Biochemist: The target is a Schlafen AlbA-2 domain-containing protein from Algoriphagus: MNKHNIEKFDEEFIKKVLKSEEGISLDFKLKVSSKEKIARTISALANTKGGIIVVGISDQKKITGIDPNEEMYMIQDANDKFCIPPANIDFETIKWIDEAPAYNEPSEKFILKAMIHPSKQEIKSPDKNGILKVYRRVNDQSTSTI

The starting antibody Fv, numbered sequentially along each chain, is: VH: EVQLQQSGPVLVKPGASVKISCKASGYTFTDYLMHWVRQSNGKSLEWIGRINTYSGAASYKHNFKDKASLTVDKSSSTAYMELHSLTSEDSAVYYCAREPLDYWGQGTTLTVSS VL: QAVVTQESALTTSPGETVTLTCRSSTGAGVSGYGVNWVQEKPDHLFTGLIAGTSNRLPGVPARFSGSLIGDKAALTITGAQTEDEAIYFCALNYDGVPVFGGGTKLTVL

The predicted pose of the binder on its target:
Amino acid sequence: MNKHNIEKFDEEFIKKVLKSEEGISLDFKLKVSSKEKIARTISALANTKGGIIVVGISDQKKITGIDPNEEMYMIQDANDKFCIPPANIDFETIKWIDEAPAYNEPSEKFILKAMIHPSKQEIKSPDKNGILKVYRRVNDQSTSTI
Amino acid sequence: EVQLQQSGPVLVKPGASVKISCKASGYTFTDYLMHWVRQSNGKSLEWIGRINTYSGAASYKHNFKDKASLTVDKSSSTAYMELHSLTSEDSAVYYCAREPLDYWGQGTTLTVSS
Amino acid sequence: QAVVTQESALTTSPGETVTLTCRSSTGAGVSGYGVNWVQEKPDHLFTGLIAGTSNRLPGVPARFSGSLIGDKAALTITGAQTEDEAIYFCALNYDGVPVFGGGTKLTVL
């Protein structure tokens, strides 16, 4: 892991994110379940203006928490294997203290911030059919140019 | 014209390793993922793995992760598959194929004989 | 792990329409997959026909088409020709991992 993956407590980032909507430069994920799907998001952010993928927050702005090492591996592996060329990504783990955790949930939850740098070279990734496409953000969606 | 030219047939003894090459021409090699597939018994196709020709990162089917090693040489537009610890069960025809499985190499026959 | 099932053999005649099918043993149908169709002609000559269930690859004759029919993927040859005699494999592609069917030998008499 690089030094940007060191856990830190960043209430100001979390407050800002919880007030923000998904868009051209911001995407929320509950968790990474498909490497091909996250690769399309990586392609789209890198091909537009760069941006941030926040893992561990639902579309309804609920902080659920994740295993940041597992999610970081999933994103990095997806980028390396499915993006042509791979994007430049930095990671940061953010700790969050849930003041009212559900029964049997921990109060300490982790969120992953994946920072996707903009790319001058178009980055392709496969659609669900294996066909390499250039993706771009249109509003809060990752859309292929074709 | 897109072509994938594979190395010639190989006859080896059990326990050997071999390296099969797949030289691409007629397109930009680093713009496409490359698959490796084997055909046993003249019929069944089995996916071995895939390599990102730009990054060199490879994915493997679970049962091949200790059998195969995929690499690329970008300067020669060539993909390689090394097969390790060969047994007679590894005798097959091995293919490279460009994503999305549109162009295939001519195949490399591997015979493992005691 | 999913088993991909195809007819083992089919026979048709020149000019006829023939449909080959491809299904998954998981019972989830094939709509969640990208489906590839690949042709093997004699002497190990492999050529891709269809990617993404219905997308005809460049240079593939228009008589080849891909579709979904119910819970199966289908390759249809409209107006089969004698040179279409070959083995046809489907592959169900999930998250970048294709799983091949056993192949259908098509005979054109």
């Amino acid at each position: 892991m690089n030094k940007h993956n060191i856990e830190k407590f960043d209430e100001e980032f979390i407050k800002k994110v919880l007030k923000s909507e998904e868009g051209i430069s911001l995407d929320f994920k509950l968790k990474v379940s498909s490497k091909e799907k996250i690769a399309r998001t990586i392609s789209a952010l890198a091909n537009t203006k760069g941006g941030i993928i926040v893992v561990g927050i639902s579309d309804q702005k609920k902080i659920t928490g994740i295993d940041p090492n597992e999610e970081m591996y999933m994103i990095q592996d997806a980028n390396d294997k499915f993006c042509i060329p791979p994007a430049n990504i930095d990671f940061e783990t953010i700790k969050w203290i849930d003041e009212a955790p559900a029964y049997n949930e921990p109060s300490e939850k982790f969120i992953l911030k994946a920072m996707i740098h903009p790319s001058k070279q178009e980055i392709k990734s496969p659609d669900k059919n294996g066909i390499l496409k250039v993706y771009r953000r249109v509003n809060d969606q990752s859309t292929s140019t074709i | 014209e897109v072509q994938l030219q594979q190395s010639g047939p190989v006859l080896v003894k059990p326990g050997a390793s071999v390296k099969i090459s797949c030289k691409a021409s007629g397109y930009t090699f680093t713009d496409y993922l490359m698959h490796w597939v084997r055909q046993s018994n003249g019929k069944s196709l089995e996916w071995i793995g895939r390599i990102n020709t730009y990054s060199g990162a490879a994915s493997y089917k679970h049962n091949f992760k200790d059998k195969a090693s995929l690499t690329v040489d970008k300067s020669s537009s060539t993909a390689y598959m090394e097969l390790h610890s060969l047994t007679s069960e590894d005798s097959a025809v091995y293919y490279c194929a460009r994503e999305p499985l549109d162009y295939w190499g001519q195949g490399t026959t591997l015979t493992v004989s005691s | 792990q999913a088993v991909v099932t195809q007819e083992s053999a089919l026979t048709t005649s020149p000019g006829e329409t023939v449909t080959l099918t491809c299904r998954s043993s998981t019972g989830a149908g094939v709509s969640g997959y990208g489906v590839n169709w690949v042709q093997e002609k004699p002497d190990h000559l492999f050529t891709g026909l269809i990617a993404g269930t219905s997308n005809r690859l460049p240079g593939v004759p228009a008589r080849f088409s891909g579709s979904l029919i119910g819970d199966k993927a289908a390759l249809t040859i409209t107006g089969a020709q004698t040179e279409d005699e070959a083995i046809y494999f489907c592959a169900l592609n999930y998250d970048g991992v294709p799983v091949f069917g056993g192949g259908t030998k098509l005979t054109v008499l």

Structural biologist: All the structures and binding changes here come from prediction, not measurement.

Biochemist: Heavy-chain Tyr32 grazes target Ile84 and Leu132. With phenylalanine in its place, should we expect improvement?

Structural biologist: No, expect no meaningful change. Phenylalanine grazes the same pair, suggesting the hydroxyl adds little. The starting design remains our template.

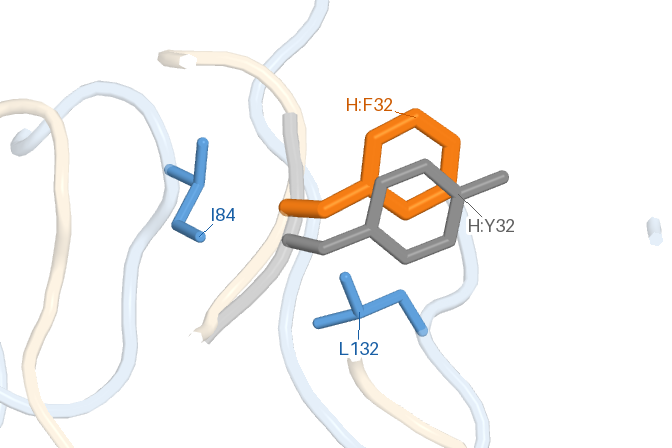
Phenylalanine (orange) in place of heavy-chain Tyr32 (gray), with target Ile84 and Leu132 (blue). These views use one predicted model apiece and draw its polar contacts as dashes; a bond that most other predictions lack is treated as absent in the text.

Biochemist: Light-chain Asp95 sits near target Glu36, another acid. Does serine in its place strengthen or weaken the complex?

Structural biologist: It is predicted to strengthen it, and this candidate becomes the template. Serine only brushes Glu36, plausibly easing repulsion, though contacts also shift elsewhere: heavy-chain Tyr54 gains target Ile84, for example, while heavy-chain Leu33 loses it.

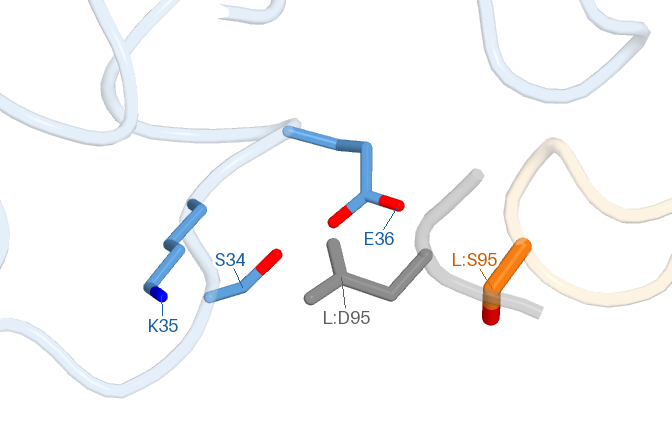
Serine in place of light-chain Asp95, with target Ser34, Lys35 and Glu36.

Biochemist: Take proline and serine in place of heavy-chain Thr53 and Glu99, with isoleucine and phenylalanine in place of light-chain Gly34 and Pro98. Thr53 skims target Ile84, Glu99 rests on target Leu132, Gly34's backbone hydrogen-bonds to target Asn129, and Pro98 has no steady partner. What happens to binding?

Structural biologist: Predicted binding becomes far weaker. No reliable pose emerges, so contacts cannot identify the responsible edit.

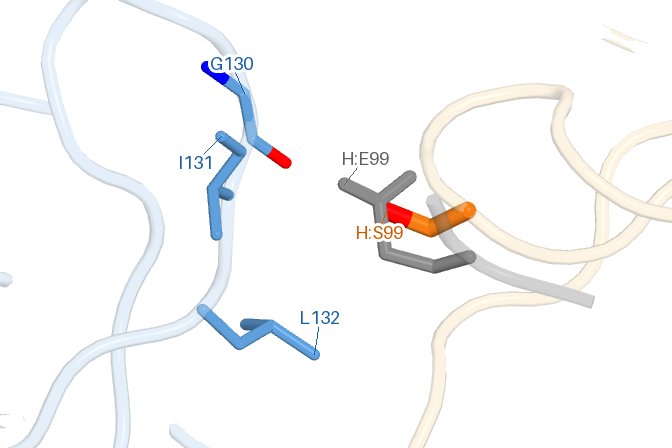
Serine in place of heavy-chain Glu99, with target Gly130, Ile131 and Leu132.

Biochemist: Heavy-chain Leu33, in CDR-H1, lies against target Leu132. Should phenylalanine in its place help?

Structural biologist: Yes, expect a large improvement, and it joins the template. The ring reaches target Phe82, Ile84, Pro126 and Leu132, probably covering this hydrophobic patch more fully than leucine.

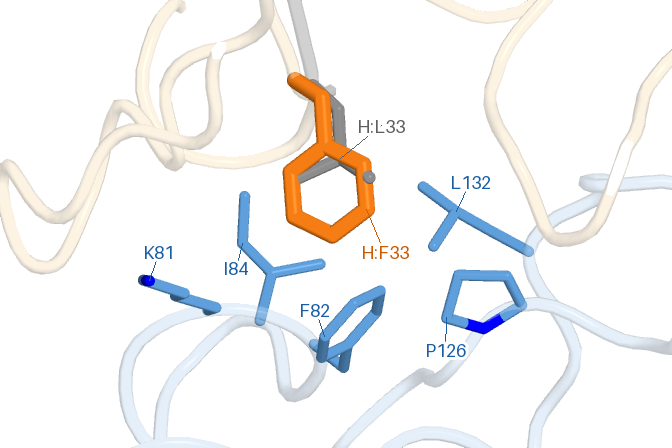
Phenylalanine in place of heavy-chain Leu33, with target Phe82, Ile84, Pro126 and Leu132.

Biochemist: Consider lysine, leucine and arginine in place of heavy-chain Asp31, Phe33 and Tyr54, plus valine in place of light-chain Ala51. Asp31 borders Phe33's patch, Tyr54 covers target Ile84, Pro85 and Pro86, and Ala51 grazes target Ile131. Stronger or weaker?

Structural biologist: Far weaker in the prediction, with no dependable placement. Losing two rings from nonpolar surfaces could explain it, although neither loss is isolated here.

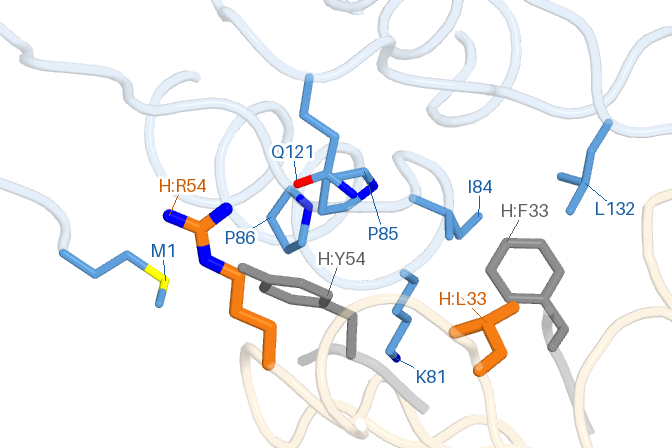
Leucine and arginine in place of heavy-chain Phe33 and Tyr54, with target Ile84, Pro85, Pro86 and Leu132.

Biochemist: Light-chain Asn93, in CDR-L3, just reaches target Asn129. What does arginine in its place do?

Structural biologist: Predicted binding is essentially unchanged, so the template stays. Despite its length, arginine only skims target Asn129 and Gly130.

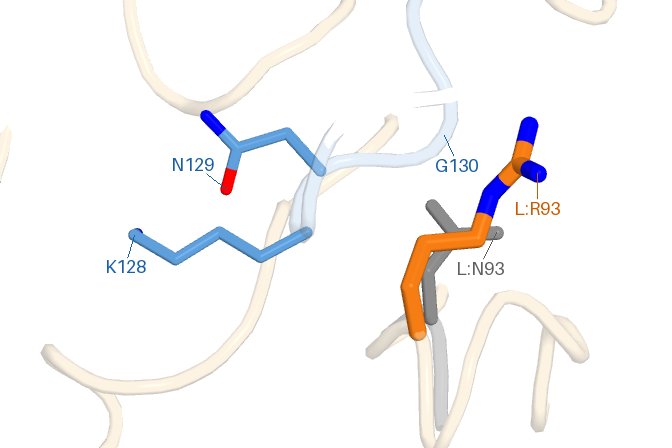
Arginine in place of light-chain Asn93, with target Lys128, Asn129 and Gly130.

Biochemist: Suppose we put leucine, tryptophan, proline and glycine in place of heavy-chain Phe33, Tyr54, Ala57 and Ala58. Both rings meet target Ile84, Ala57 sits against target Asp80 and Lys81, and Ala58 brushes that lysine. Should the binder improve?

Structural biologist: No, expect a steep decline, with the pose uncertain. Leucine presumably gives up phenylalanine's benefit, while rigid proline and flexible glycine may reshape CDR-H2.

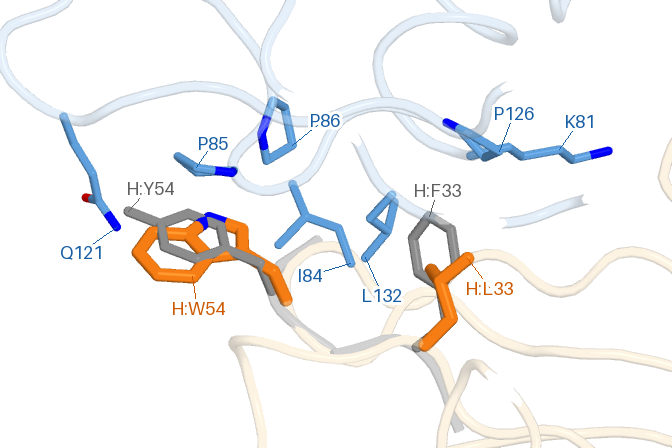
Leucine and tryptophan in place of heavy-chain Phe33 and Tyr54, with target Ile84, Pro86 and Leu132.

Biochemist: Now take valines in place of heavy-chain Phe33 and Ser55, with arginine and tryptophan in place of light-chain Gly52 and Asn55. Phe33 covers its patch, Ser55 hydrogen-bonds to target Asp80's backbone, and the light-chain pair grazes target Ile131. Does the complex strengthen or weaken?

Structural biologist: It is predicted to weaken greatly, without a trustworthy pose. Valine is smaller than phenylalanine and lacks serine's hydroxyl, so both packing and hydrogen bonding may suffer.

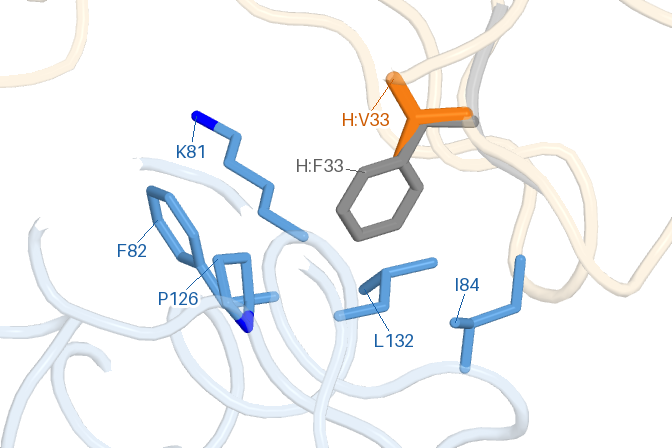
Valine in place of heavy-chain Phe33, overlaid on the template's pose, with target Phe82, Ile84, Pro126 and Leu132.

Biochemist: What follows from serine and threonine in place of heavy-chain Asn52 and Ser55, plus lysine and alanine in place of light-chain Gly52 and Ser95? Asn52 hydrogen-bonds to the target backbone at Asp80 and Cys83, and Ser55 at Asp80; the light-chain pair makes only glancing contact.

Structural biologist: Computed binding becomes far weaker, and the arrangement is unresolved. Backbone hydrogen bonds need precise geometry, which these replacements may miss despite being polar.

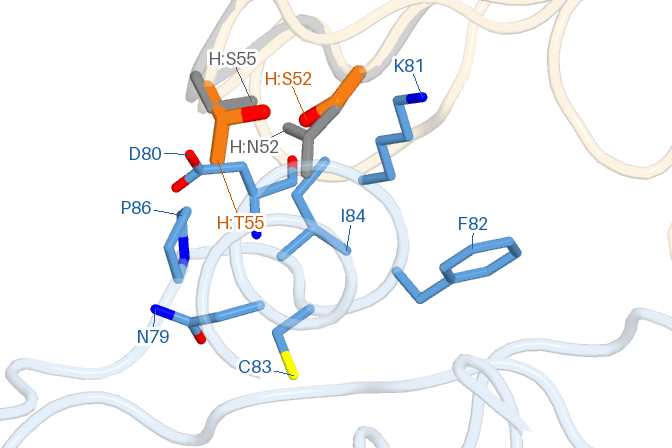
Serine and threonine in place of heavy-chain Asn52 and Ser55, overlaid on the template's pose, with target Asp80 and Cys83.

Biochemist: Consider glutamine in place of heavy-chain Glu99, with serine, arginine and aspartate in place of light-chain Gly32, Asn93 and Ser95. Glu99 leans on target Leu132, Gly32 has no steady partner, and the other two brush target Asn129 and Glu36, respectively. Should we expect improvement?

Structural biologist: Yes, improvement is expected, and all four enter the template. Gln99 hydrogen-bonds to target Gly130's backbone. Arg93 forms a salt bridge with target Glu36 and hydrogen-bonds to the target backbone at Asp127 and Lys128. Asp95 hydrogen-bonds to target Ser34 and the backbone of target Lys35 and Glu36, while Ser32 stays unengaged. Arginine alone made little difference, and aspartate earlier trailed serine, so perhaps arginine offsets the repulsion between the acids. No single edit can take the credit.

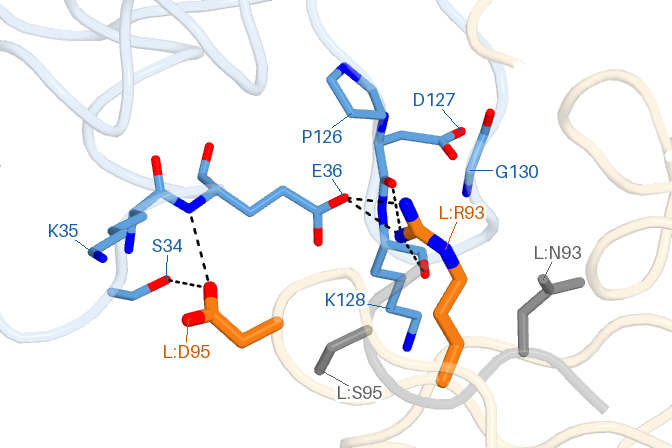
Arginine and aspartate in place of light-chain Asn93 and Ser95, with target Ser34, Glu36, Asp127 and Lys128.

Biochemist: Light-chain Tyr33 skims target Lys128 and Asn129. Does valine in its place strengthen or weaken the complex?

Structural biologist: Neither, by prediction, so tyrosine stays. Valine makes the same faint contacts, suggesting the ring contributes little.

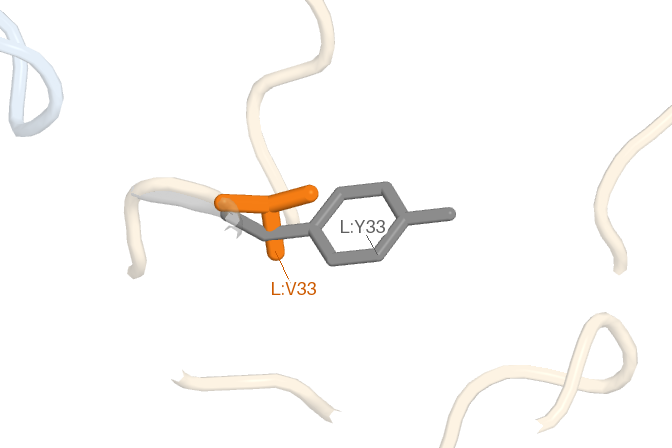
Valine in place of light-chain Tyr33, with no target residue near enough to show.

Biochemist: What about leucine and alanine in place of heavy-chain Ala58 and Ser59, with glycine and tyrosine in place of light-chain Ser31 and Asp95? The backbones of Ala58 and Ser31 hydrogen-bond to target Lys81 and Lys128, respectively, Ser59 grazes Lys81, and Asp95 holds target Ser34 through Glu36.

Structural biologist: Modelled binding becomes far weaker. Leu58 merely brushes target Lys81, and the other three lose steady contact. The missing hydrogen bonds are a likely cause.

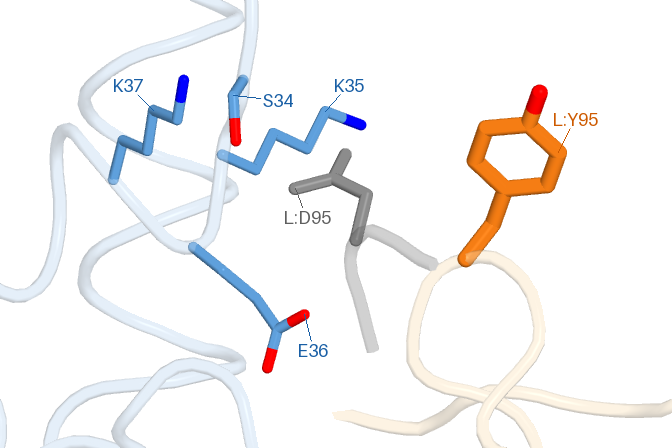
Tyrosine in place of light-chain Asp95, with target Ser34 through Lys37.

Biochemist: Should alanine alone in place of light-chain Ser31, the partner of target Lys128, improve things?

Structural biologist: No, expect no real change, and the template stands. The hydrogen bond survives, presumably because it uses the binder's backbone.

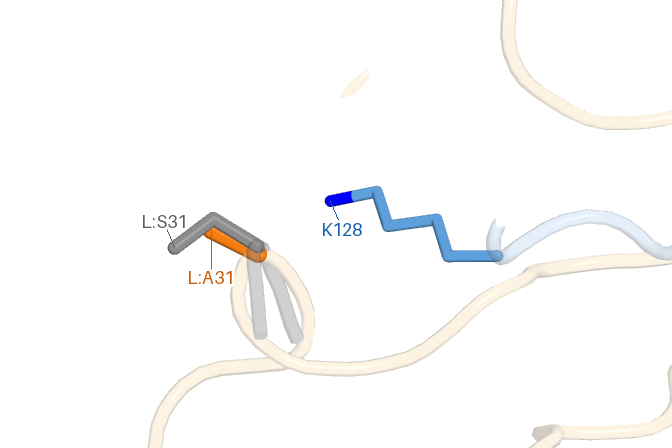
Alanine in place of light-chain Ser31, with target Lys128.

Biochemist: Heavy-chain Asn52 touches target Lys81 and hydrogen-bonds to the target backbone at Asp80 and Cys83. Does aspartate in its place strengthen or weaken the complex?

Structural biologist: It is predicted to weaken it severely, leaving no credible pose. Aspartate has a similar shape but lacks the amide's hydrogen-bond donor and brings negative charge near target Asp80; either could matter.

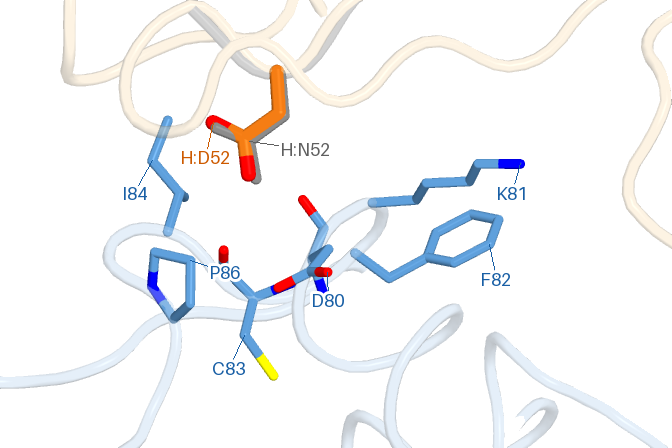
Aspartate in place of heavy-chain Asn52, overlaid on the template's pose, with target Asp80, Lys81 and Cys83.

Biochemist: Which candidate is best overall?

Structural biologist: The current template, predicted to bind far better than the start. It differs by heavy-chain Phe33 and Gln99 and light-chain Ser32 and Arg93: VH: EVQLQQSGPVLVKPGASVKISCKASGYTFTDYFMHWVRQSNGKSLEWIGRINTYSGAASYKHNFKDKASLTVDKSSSTAYMELHSLTSEDSAVYYCARQPLDYWGQGTTLTVSS VL: QAVVTQESALTTSPGETVTLTCRSSTGAGVSSYGVNWVQEKPDHLFTGLIAGTSNRLPGVPARFSGSLIGDKAALTITGAQTEDEAIYFCALRYDGVPVFGGGTKLTVL

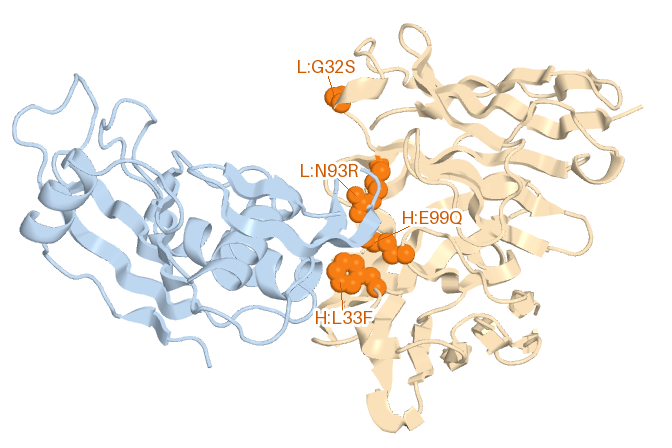
The final complex, target pale blue and binder pale orange, with side chains that differ from the start as orange spheres.

Biochemist: What does this target want from a binder?

Structural biologist: The predictions favor phenylalanine at heavy-chain 33 over the hydrophobic patch, and asparagine at heavy-chain 52 against the target backbone. Heavy-chain Tyr54's ring and Ser55's hydroxyl appear to support them. Heavy-chain Gln99 with light-chain Arg93 and Asp95 is favored as a polar set, whereas serine does better at 95 in the starting background. The predictions argue against shrinking heavy-chain 33, placing aspartate at heavy-chain 52, or removing several hydrogen bonds together.